Edits to a minibinder against a bacterial protein-tyrosine-phosphatase

The target is a protein-tyrosine-phosphatase from Alphaproteobacteria.

Target sequence: MSGSGTSMLSVLFVCTGNICRSPMAEGMLRAQADLWGVGDRLSVDSAGMTRWHEGEEPTPEGQIAAATRGYFIGDLRSRPVTSADFDNFDWIICMTREHQRALRERRRSADQAQILLATAFSPYLGTIDIDDPWGLGQAAYDRALDQLEQCCADILVRVRASVAA

Starting binder, 84 residues: QNESKLLKALAKLNQYARYVRKKNGGSLPPELQEKLKKIQEKYQKKLKEADKEKDYDKYEEKIAEIYLEQFEEYAKAVLEAKKQ

Predicted starting complex, target first:
Amino acid sequence: MSGSGTSMLSVLFVCTGNICRSPMAEGMLRAQADLWGVGDRLSVDSAGMTRWHEGEEPTPEGQIAAATRGYFIGDLRSRPVTSADFDNFDWIICMTREHQRALRERRRSADQAQILLATAFSPYLGTIDIDDPWGLGQAAYDRALDQLEQCCADILVRVRASVAA
Amino acid sequence: QNESKLLKALAKLNQYARYVRKKNGGSLPPELQEKLKKIQEKYQKKLKEADKEKDYDKYEEKIAEIYLEQFEEYAKAVLEAKKQ
Repeated sequence: MSGSGTSMLSVLFVCTGNICRSPMAEGMLRAQADLWGVGDRLSVDSAGMTRWHEGEEPTPEGQIAAATRGYFIGDLRSRPVTSADFDNFDWIICMTREHQRALRERRRSADQAQILLATAFSPYLGTIDIDDPWGLGQAAYDRALDQLEQCCADILVRVRASVAA
Repeated sequence: QNESKLLKALAKLNQYARYVRKKNGGSLPPELQEKLKKIQEKYQKKLKEADKEKDYDKYEEKIAEIYLEQFEEYAKAVLEAKKQ
């Protein structure tokens, strides 16, 4: 009668430094999943291709832009992608083709993670890469958030289908 | 400055939200999230009205004030949920 035995899905967002795009995506997907009623079935994290910003919070511009949309990401801290991530996450979702290629080169054949491009979930956006907004002002952050918000909605369509099966 | 005030308001908001998430199994309650969305929609309308301002300095002041009001209203909503 009550809902035990439901499947869980784990998602890792990846960008270069884990201080702009990927923490915004993490906050968005988590919040949208809660609103859609599937938050209990989804684990979300984010990481960076580099360790340059390890331990840093998201950029001030990213925190402000996310907060105007109701996403509160100030508790998130940057970390590098590790080899364990390729086994611990079902989907590793990255922002650019360069990220995807680099992650696929690091993934071993026995690893379970699928390496997916965020915009592949939303092909109608007409863009392939979600560009780095760092240093380009609030409008660039808002544009990245527009793209990621749509990608997260479409990711959730697949999450809902995946965990219902 | 205005950015500093916004970041301070965000720090409080993040603190309240962290507590609510821990109390609610890692996520914000759906009712709170719907309230936050309605607040966001209200302030999106204010931001669009501010686009009519042609003086750039006055425009920047209006935008900063709208964001600060928005963050304060968010904080009230999250604080109310924290008390429950």

Every structure and outcome here is computed, and none is measured.

The first round makes Q33F in the binder's second helix, where Gln33 hydrogen-bonds to the backbone of target Ala31 and lies against Ala31 and Leu35. The mutant should bind about as well as the starting design, which is retained. Phe33 loses the hydrogen bond but covers target Ala31, Asp34 and Leu35, so nonpolar contact may offset the loss.

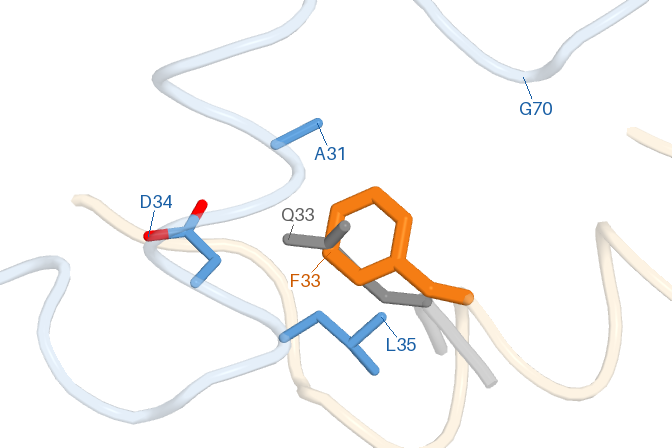
Q33F near target Ala31, Asp34 and Leu35, with the old side chain gray, the new one orange and target residues blue. Each close-up shows one of several predicted models, with close polar atoms joined by dashes; the text counts only contacts that most of the models share.

Q70E alters the third helix, where binder Gln70 rests on target Thr68 and hydrogen-bonds to its backbone. Predicted affinity falls sharply, and the edit is dropped. Glu70 still touches Thr68, but the bond is gone. The likely reason is that a glutamine amide can donate a hydrogen to a backbone carbonyl, while a carboxylate of nearly the same shape cannot.

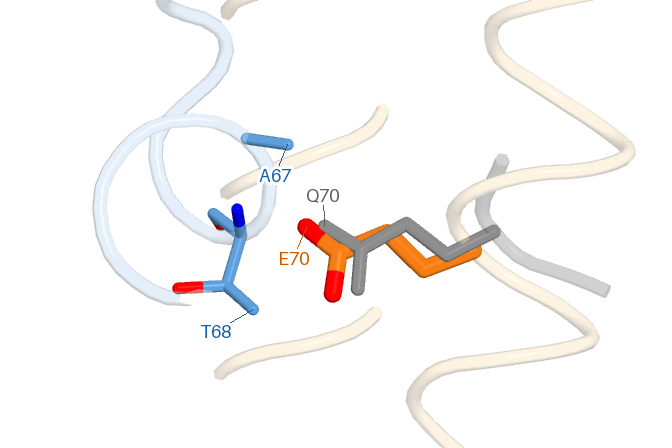
Q70E beside target Ala67 and Thr68.

Y67R replaces a third-helix tyrosine that also leans on target Thr68. Carrying Y67R, the binder is predicted to bind better, and it becomes the best design so far. Arg67 lies along target Ile64, hydrogen-bonds to Thr68 and forms a salt bridge with Asp142. A long, flexible chain with a positive tip probably suits a site where nonpolar surface adjoins an acid.

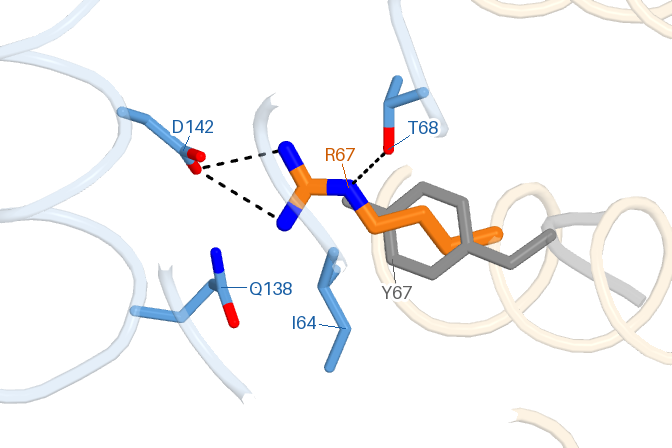
Y67R among target Ile64, Thr68, Gln138 and Asp142.

L47A shortens a second-helix leucine that only grazes target Thr68. Checked by computation, the edit looks neutral for binding and is not kept. Ala47 has no lasting target contact, and small gains and losses occur elsewhere. The leucine apparently contributes little to the interface.

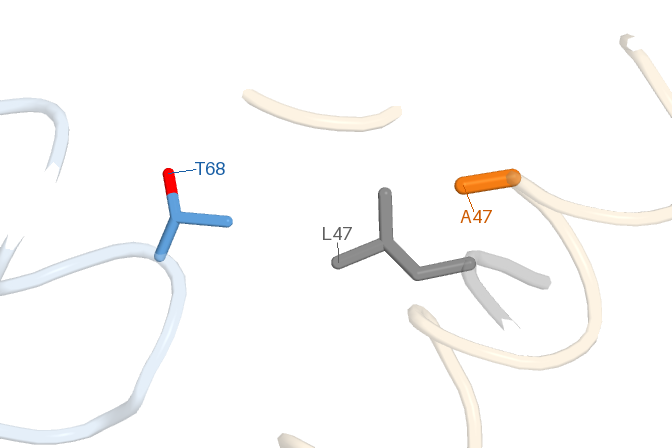
L47A near target Thr68.

The next round combines L6M+Y74F. Binder Leu6, in the first helix, touches target Ile64, while Tyr74, in the third, sits against Ala67 and Phe72 and hydrogen-bonds to the Ala67 backbone. According to the prediction, the variant binds worse than the best design so far, and it is set aside. Met6 leaves Ile64. Phe74 meets target Gly70 and Phe72 but has no hydroxyl for the backbone bond. Either loss could be responsible.

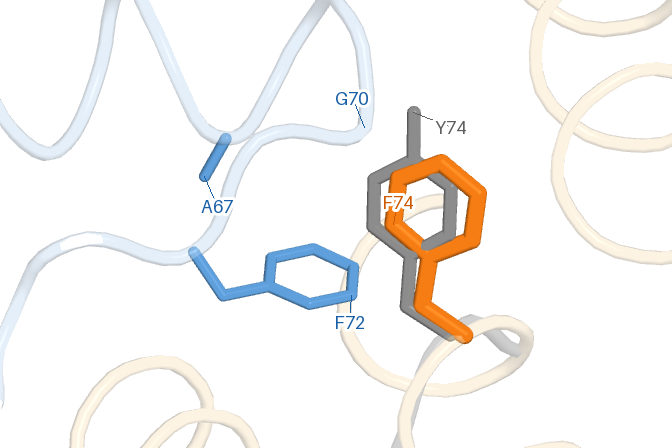
Y74F near target Ala67, Gly70 and Phe72, with the old binder superposed on the new pose.

R67N exchanges the binder arginine that reaches target Ile64, Thr68 and Asp142. The edit is expected to weaken binding, so arginine stays. Asn67 merely brushes Thr68. It seems too short to span the site, and it offers no charge to Asp142.

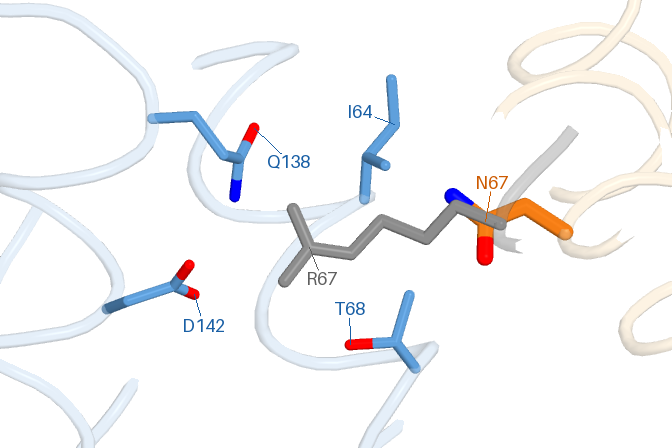
R67N with target Ile64, Thr68, Gln138 and Asp142.

P30V+R67K changes that same arginine together with binder Pro30, a second-helix residue with no steady target contact. The mutant should bind more tightly than the best design so far, and both edits are carried forward. Val30 just reaches target Asp34, and Lys67 rests on Thr68 without the salt bridge. Elsewhere, binder Leu7 meets target Ile64 and binder Gln33 bonds to Asp34. Neither edit can be credited alone, but the bridge to Asp142 appears dispensable.

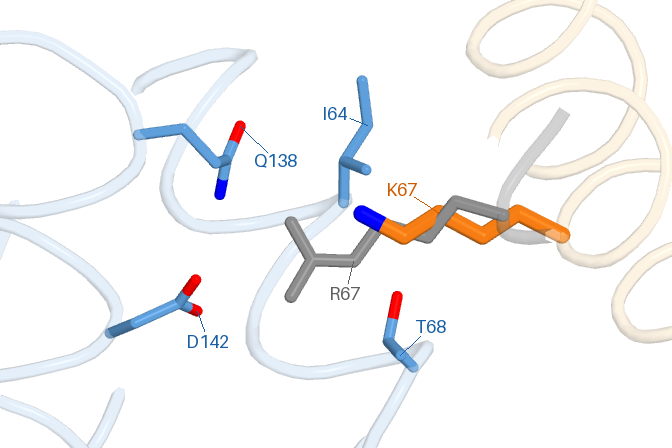
R67K with target Ile64, Thr68, Gln138 and Asp142.

Y74L replaces the binder tyrosine that bonds to the backbone of target Ala67 and lies against Phe72. Modelled affinity is much reduced, and tyrosine is retained. Leu74 makes only glancing contact with target Ala67 and Thr68, and binder Leu7 and Leu10 lose their hold on Ile64. Removing both ring and hydroxyl probably unsettles the interface well beyond this position.

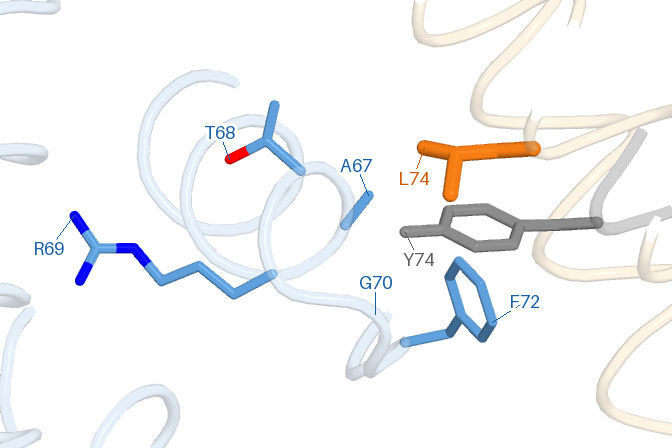
Y74L beside the target stretch from Ala67 to Phe72.

L10I+Q70H edits binder Leu10, which sits on target Gln63, Ile64 and Ala67 from the first helix, and Gln70, which bonds to the Thr68 backbone. With these edits the binder is predicted to bind far worse, and both are discarded. No reliable placement on the target emerges, so new contacts cannot be read. Isoleucine branches nearer the backbone than leucine, and histidine is stiffer than glutamine; either might spoil the fit.

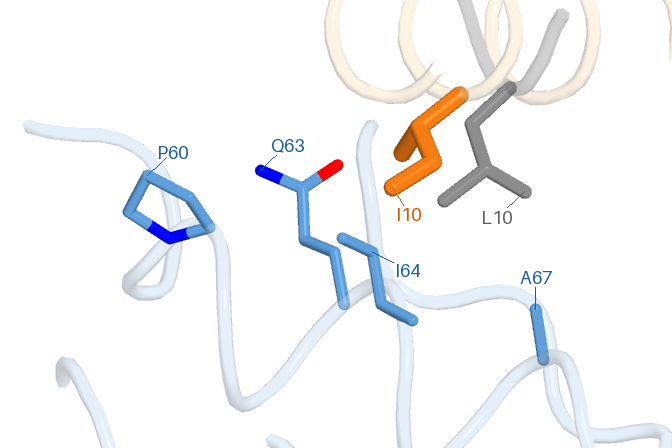
L10I near target Pro60, Gln63, Ile64 and Ala67, with the variant superposed on the earlier design's pose.

In Q33F+E61K, binder Gln33 starts out bonded to target Asp34 and touching Leu35, while binder Glu61, in the third helix, has no regular target partner. In the computation the pair looks like a large downgrade for binding, and it is rejected. Phe33 contacts target Ala31 and Leu35 without the bond, Lys61 stays clear of the target, and binder Lys67 leaves Thr68. These changes do not readily explain so large a fall, and the charge reversal may act indirectly.

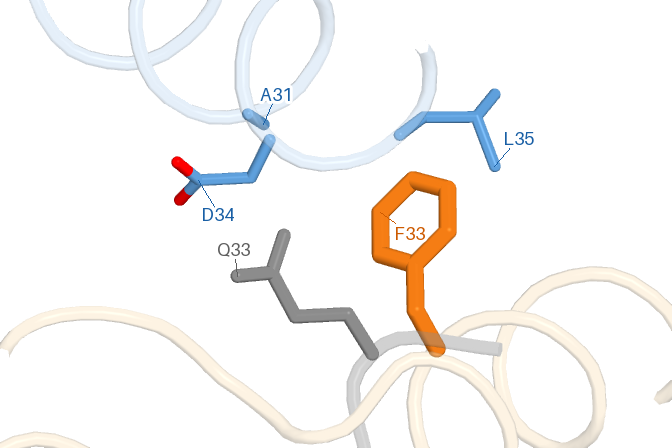
Q33F with target Ala31, Asp34 and Leu35.

Q33K+Q70R puts positive side chains in place of the binder glutamines that bond to target Asp34 and the Thr68 backbone. The prediction has this variant binding far worse than the best design so far, which stands. The model finds no trustworthy pose. Arginine may be too long for the Thr68 site, though its effect cannot be separated from that of the lysine.

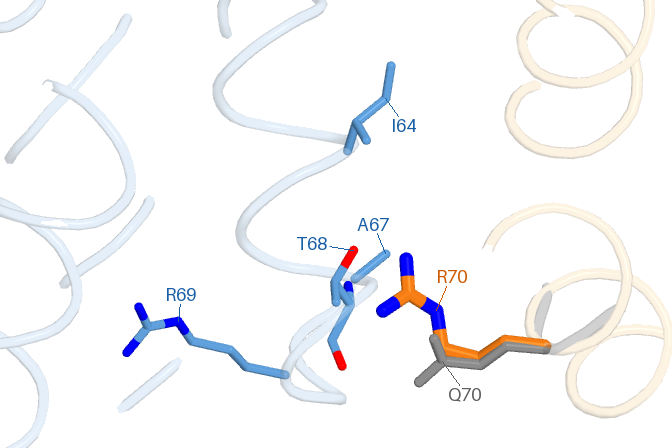
Q70R near target Ile64, Ala67, Thr68 and Arg69, with the variant superposed on the earlier design's pose.

L6K+L13I alters two first-helix leucines, Leu6 on target Ile64 and Leu13 on target Phe72. Together the edits are expected to make the binder much weaker, and neither is kept. The binder's placement is again uncertain. A charge beside nonpolar Ile64 is one plausible cause, but the isoleucine may also contribute.

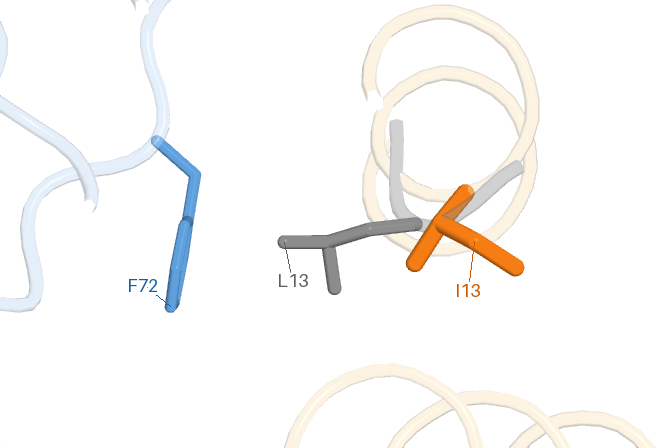
L13I near target Phe72, with the variant superposed on the earlier design's pose.

K67W swaps the binder lysine resting on target Thr68 for a large aromatic residue. The mutant should bind less tightly than the best design so far, so lysine remains. Trp67 touches more of the target, including Ile64, Thr68 and Gln138, but binder Arg21 loses a salt bridge to target Asp75. As the earlier tyrosine also suggests, a flexible, positive chain seems to serve better here than a ring.

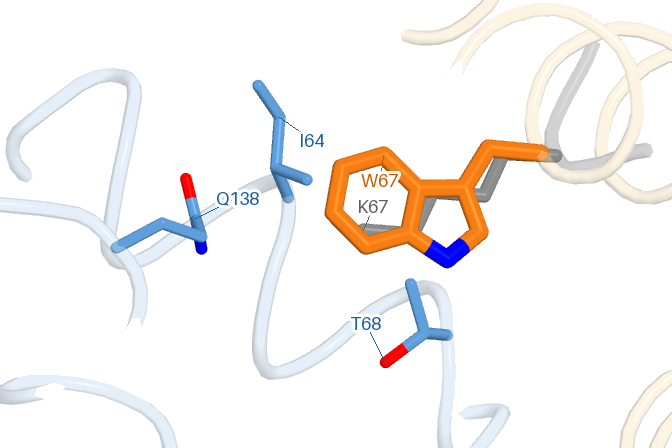
K67W among target Ile64, Thr68 and Gln138.

Q40R changes a second-helix glutamine that lies against target Arg69. Computed affinity improves, and this variant becomes the best design so far. Arg40 keeps that contact, hydrogen-bonds to the Arg69 backbone and forms a salt bridge with target Glu149. The new bonds apparently outweigh the cost of bringing two positive side chains together.

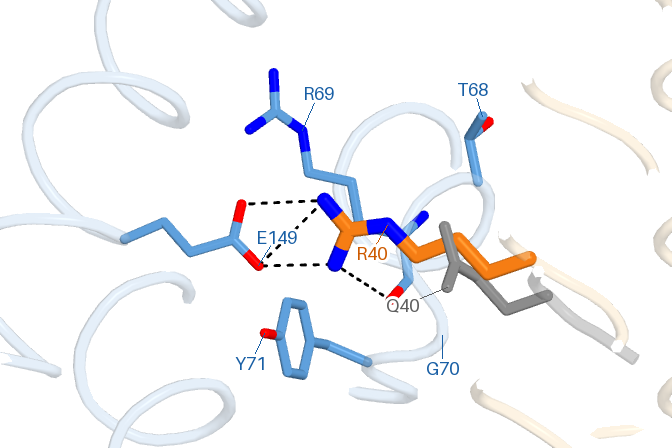
Q40R near target Arg69, Tyr71 and Glu149.

R21Q replaces a first-helix arginine that now hydrogen-bonds to the backbone of target Phe72. Bearing this edit, the binder is predicted to bind worse, and arginine is kept. Gln21 only skims target Phe72 and Asp75. It probably lacks the reach for the backbone bond, as well as the charge to attract nearby aspartates.

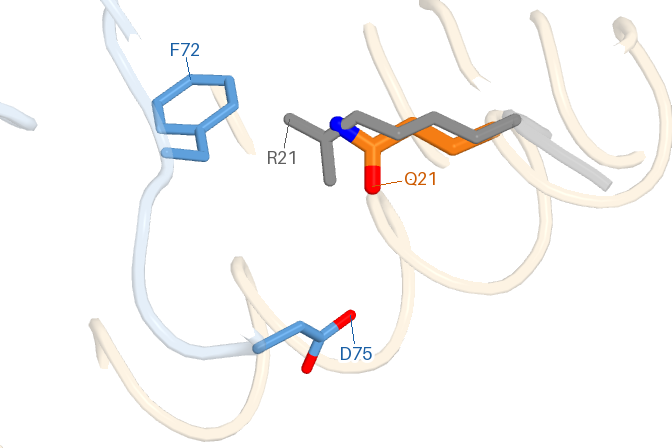
R21Q beside target Phe72 and Asp75.

L13V+Y19A trims two first-helix residues: Leu13, which contacts target Phe72, and Tyr19, which has no steady target contact. By computation the pair looks like an upgrade for binding, and both edits are adopted. Val13 still meets Phe72, and Ala19 stays out of the interface. Along the same helix, Glu3, Leu7 and Asn14 gain contacts with target Pro60, Gln63 and Asp75, respectively, while Arg21 gives up its bond to Phe72. The helix may settle into a better fit, though which edit allows this is unresolved.

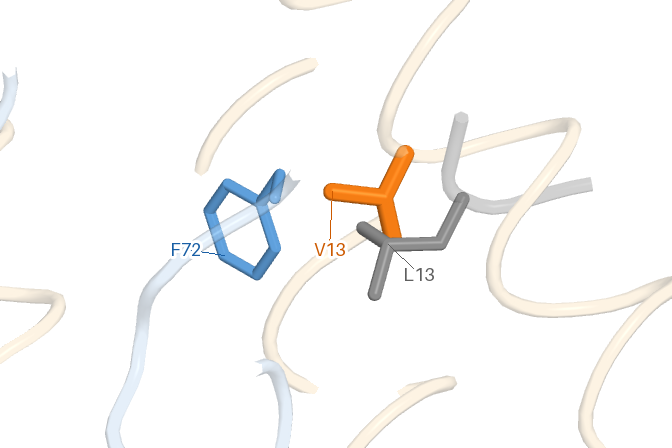
L13V beside target Phe72.

Q33F is tried alone on this design, in which binder Gln33 touches target Ala31, Asp34 and Leu35 and hydrogen-bonds to Asp34. The variant is predicted to bind worse than the best design so far and is dropped. Phe33 covers the same residues without the bond. The swap was neutral in the first round, when glutamine bonded to the Ala31 backbone, so the bond to Asp34 may be harder to replace.

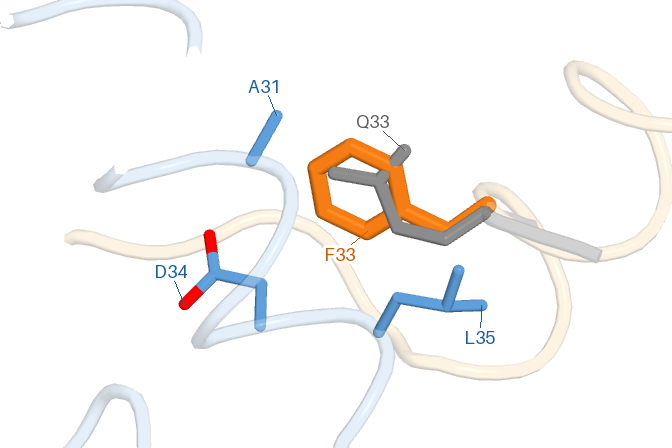
Q33F against target Ala31, Asp34 and Leu35.

K67R+Q70I edits two binder residues that rest on target Thr68, with Gln70 also bonding to its backbone. The pair is expected to leave the binder far weaker, and it is not adopted. Arg67 touches target Ile64, and Ile70 touches Thr68 without a hydrogen bond. The binder shifts, and its Glu3 and Leu7 lose contacts along the target helix from Pro60 to Ile64. Since arginine was accommodated earlier, losing Gln70 is the likelier cause, though this round does not isolate it.

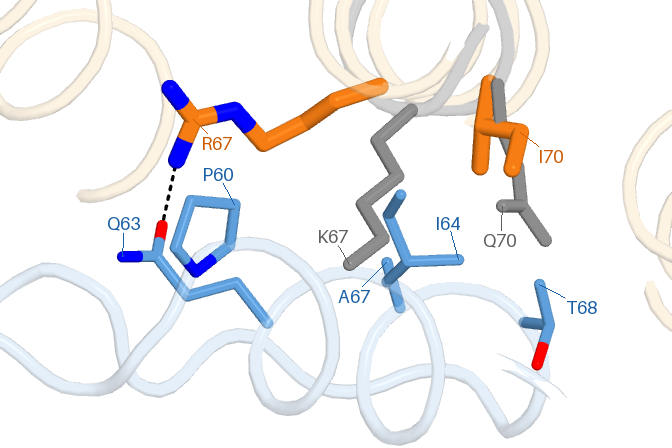
K67R+Q70I near target Ile64, Ala67 and Thr68, with the old binder superposed on the new pose.

The best design overall comes from the L13V+Y19A round and differs from the start by L13V+Y19A+P30V+Q40R+Y67K. It is predicted to bind far better than the starting binder, with a confidently modelled interface.

Final sequence: QNESKLLKALAKVNQYARAVRKKNGGSLPVELQEKLKKIREKYQKKLKEADKEKDYDKYEEKIAEIKLEQFEEYAKAVLEAKKQ

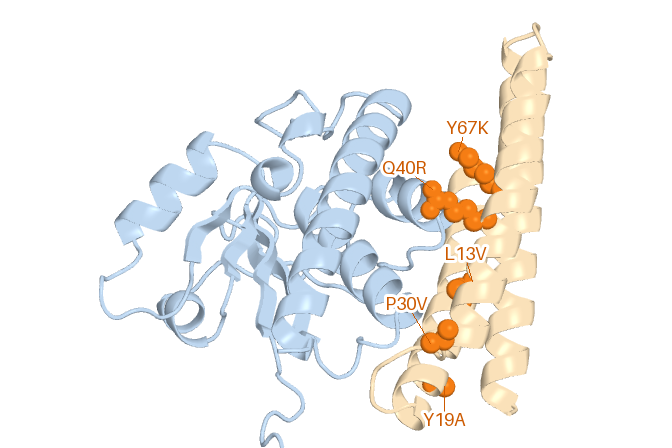
The whole final complex, with the target pale blue, the binder pale orange and side chains that differ from the start as orange spheres.

The predictions favor a binder that covers the target's helix around Ile64 and its neighboring Phe72 with nonpolar side chains. Binder Leu6, Leu7, Leu10 and Phe71 gather around Ile64, while Val13, Leu36 and Tyr74 meet Phe72. Between those patches, the target's backbone calls for well-placed hydrogen-bond donors: glutamine at binder position 70 for Thr68, tyrosine at 74 for Ala67 and Gly70, and arginine at 40 for Arg69, with a salt bridge to Glu149 besides.

Around this core, the predictions favor lysine or arginine at binder position 67, glutamine at 33 to bond with target Asp34, and arginine at 21, which finally pairs with Asp34 as binder Arg18 pairs with Asp75. They argue against an acid at 70, leucine at 74, a short or aromatic residue at 67, and phenylalanine at 33 once the Asp34 bond has formed. Every variant lacking Gln70 fares far worse, and edits to Leu6 or Leu10 also warrant caution, although they were tried only in combination.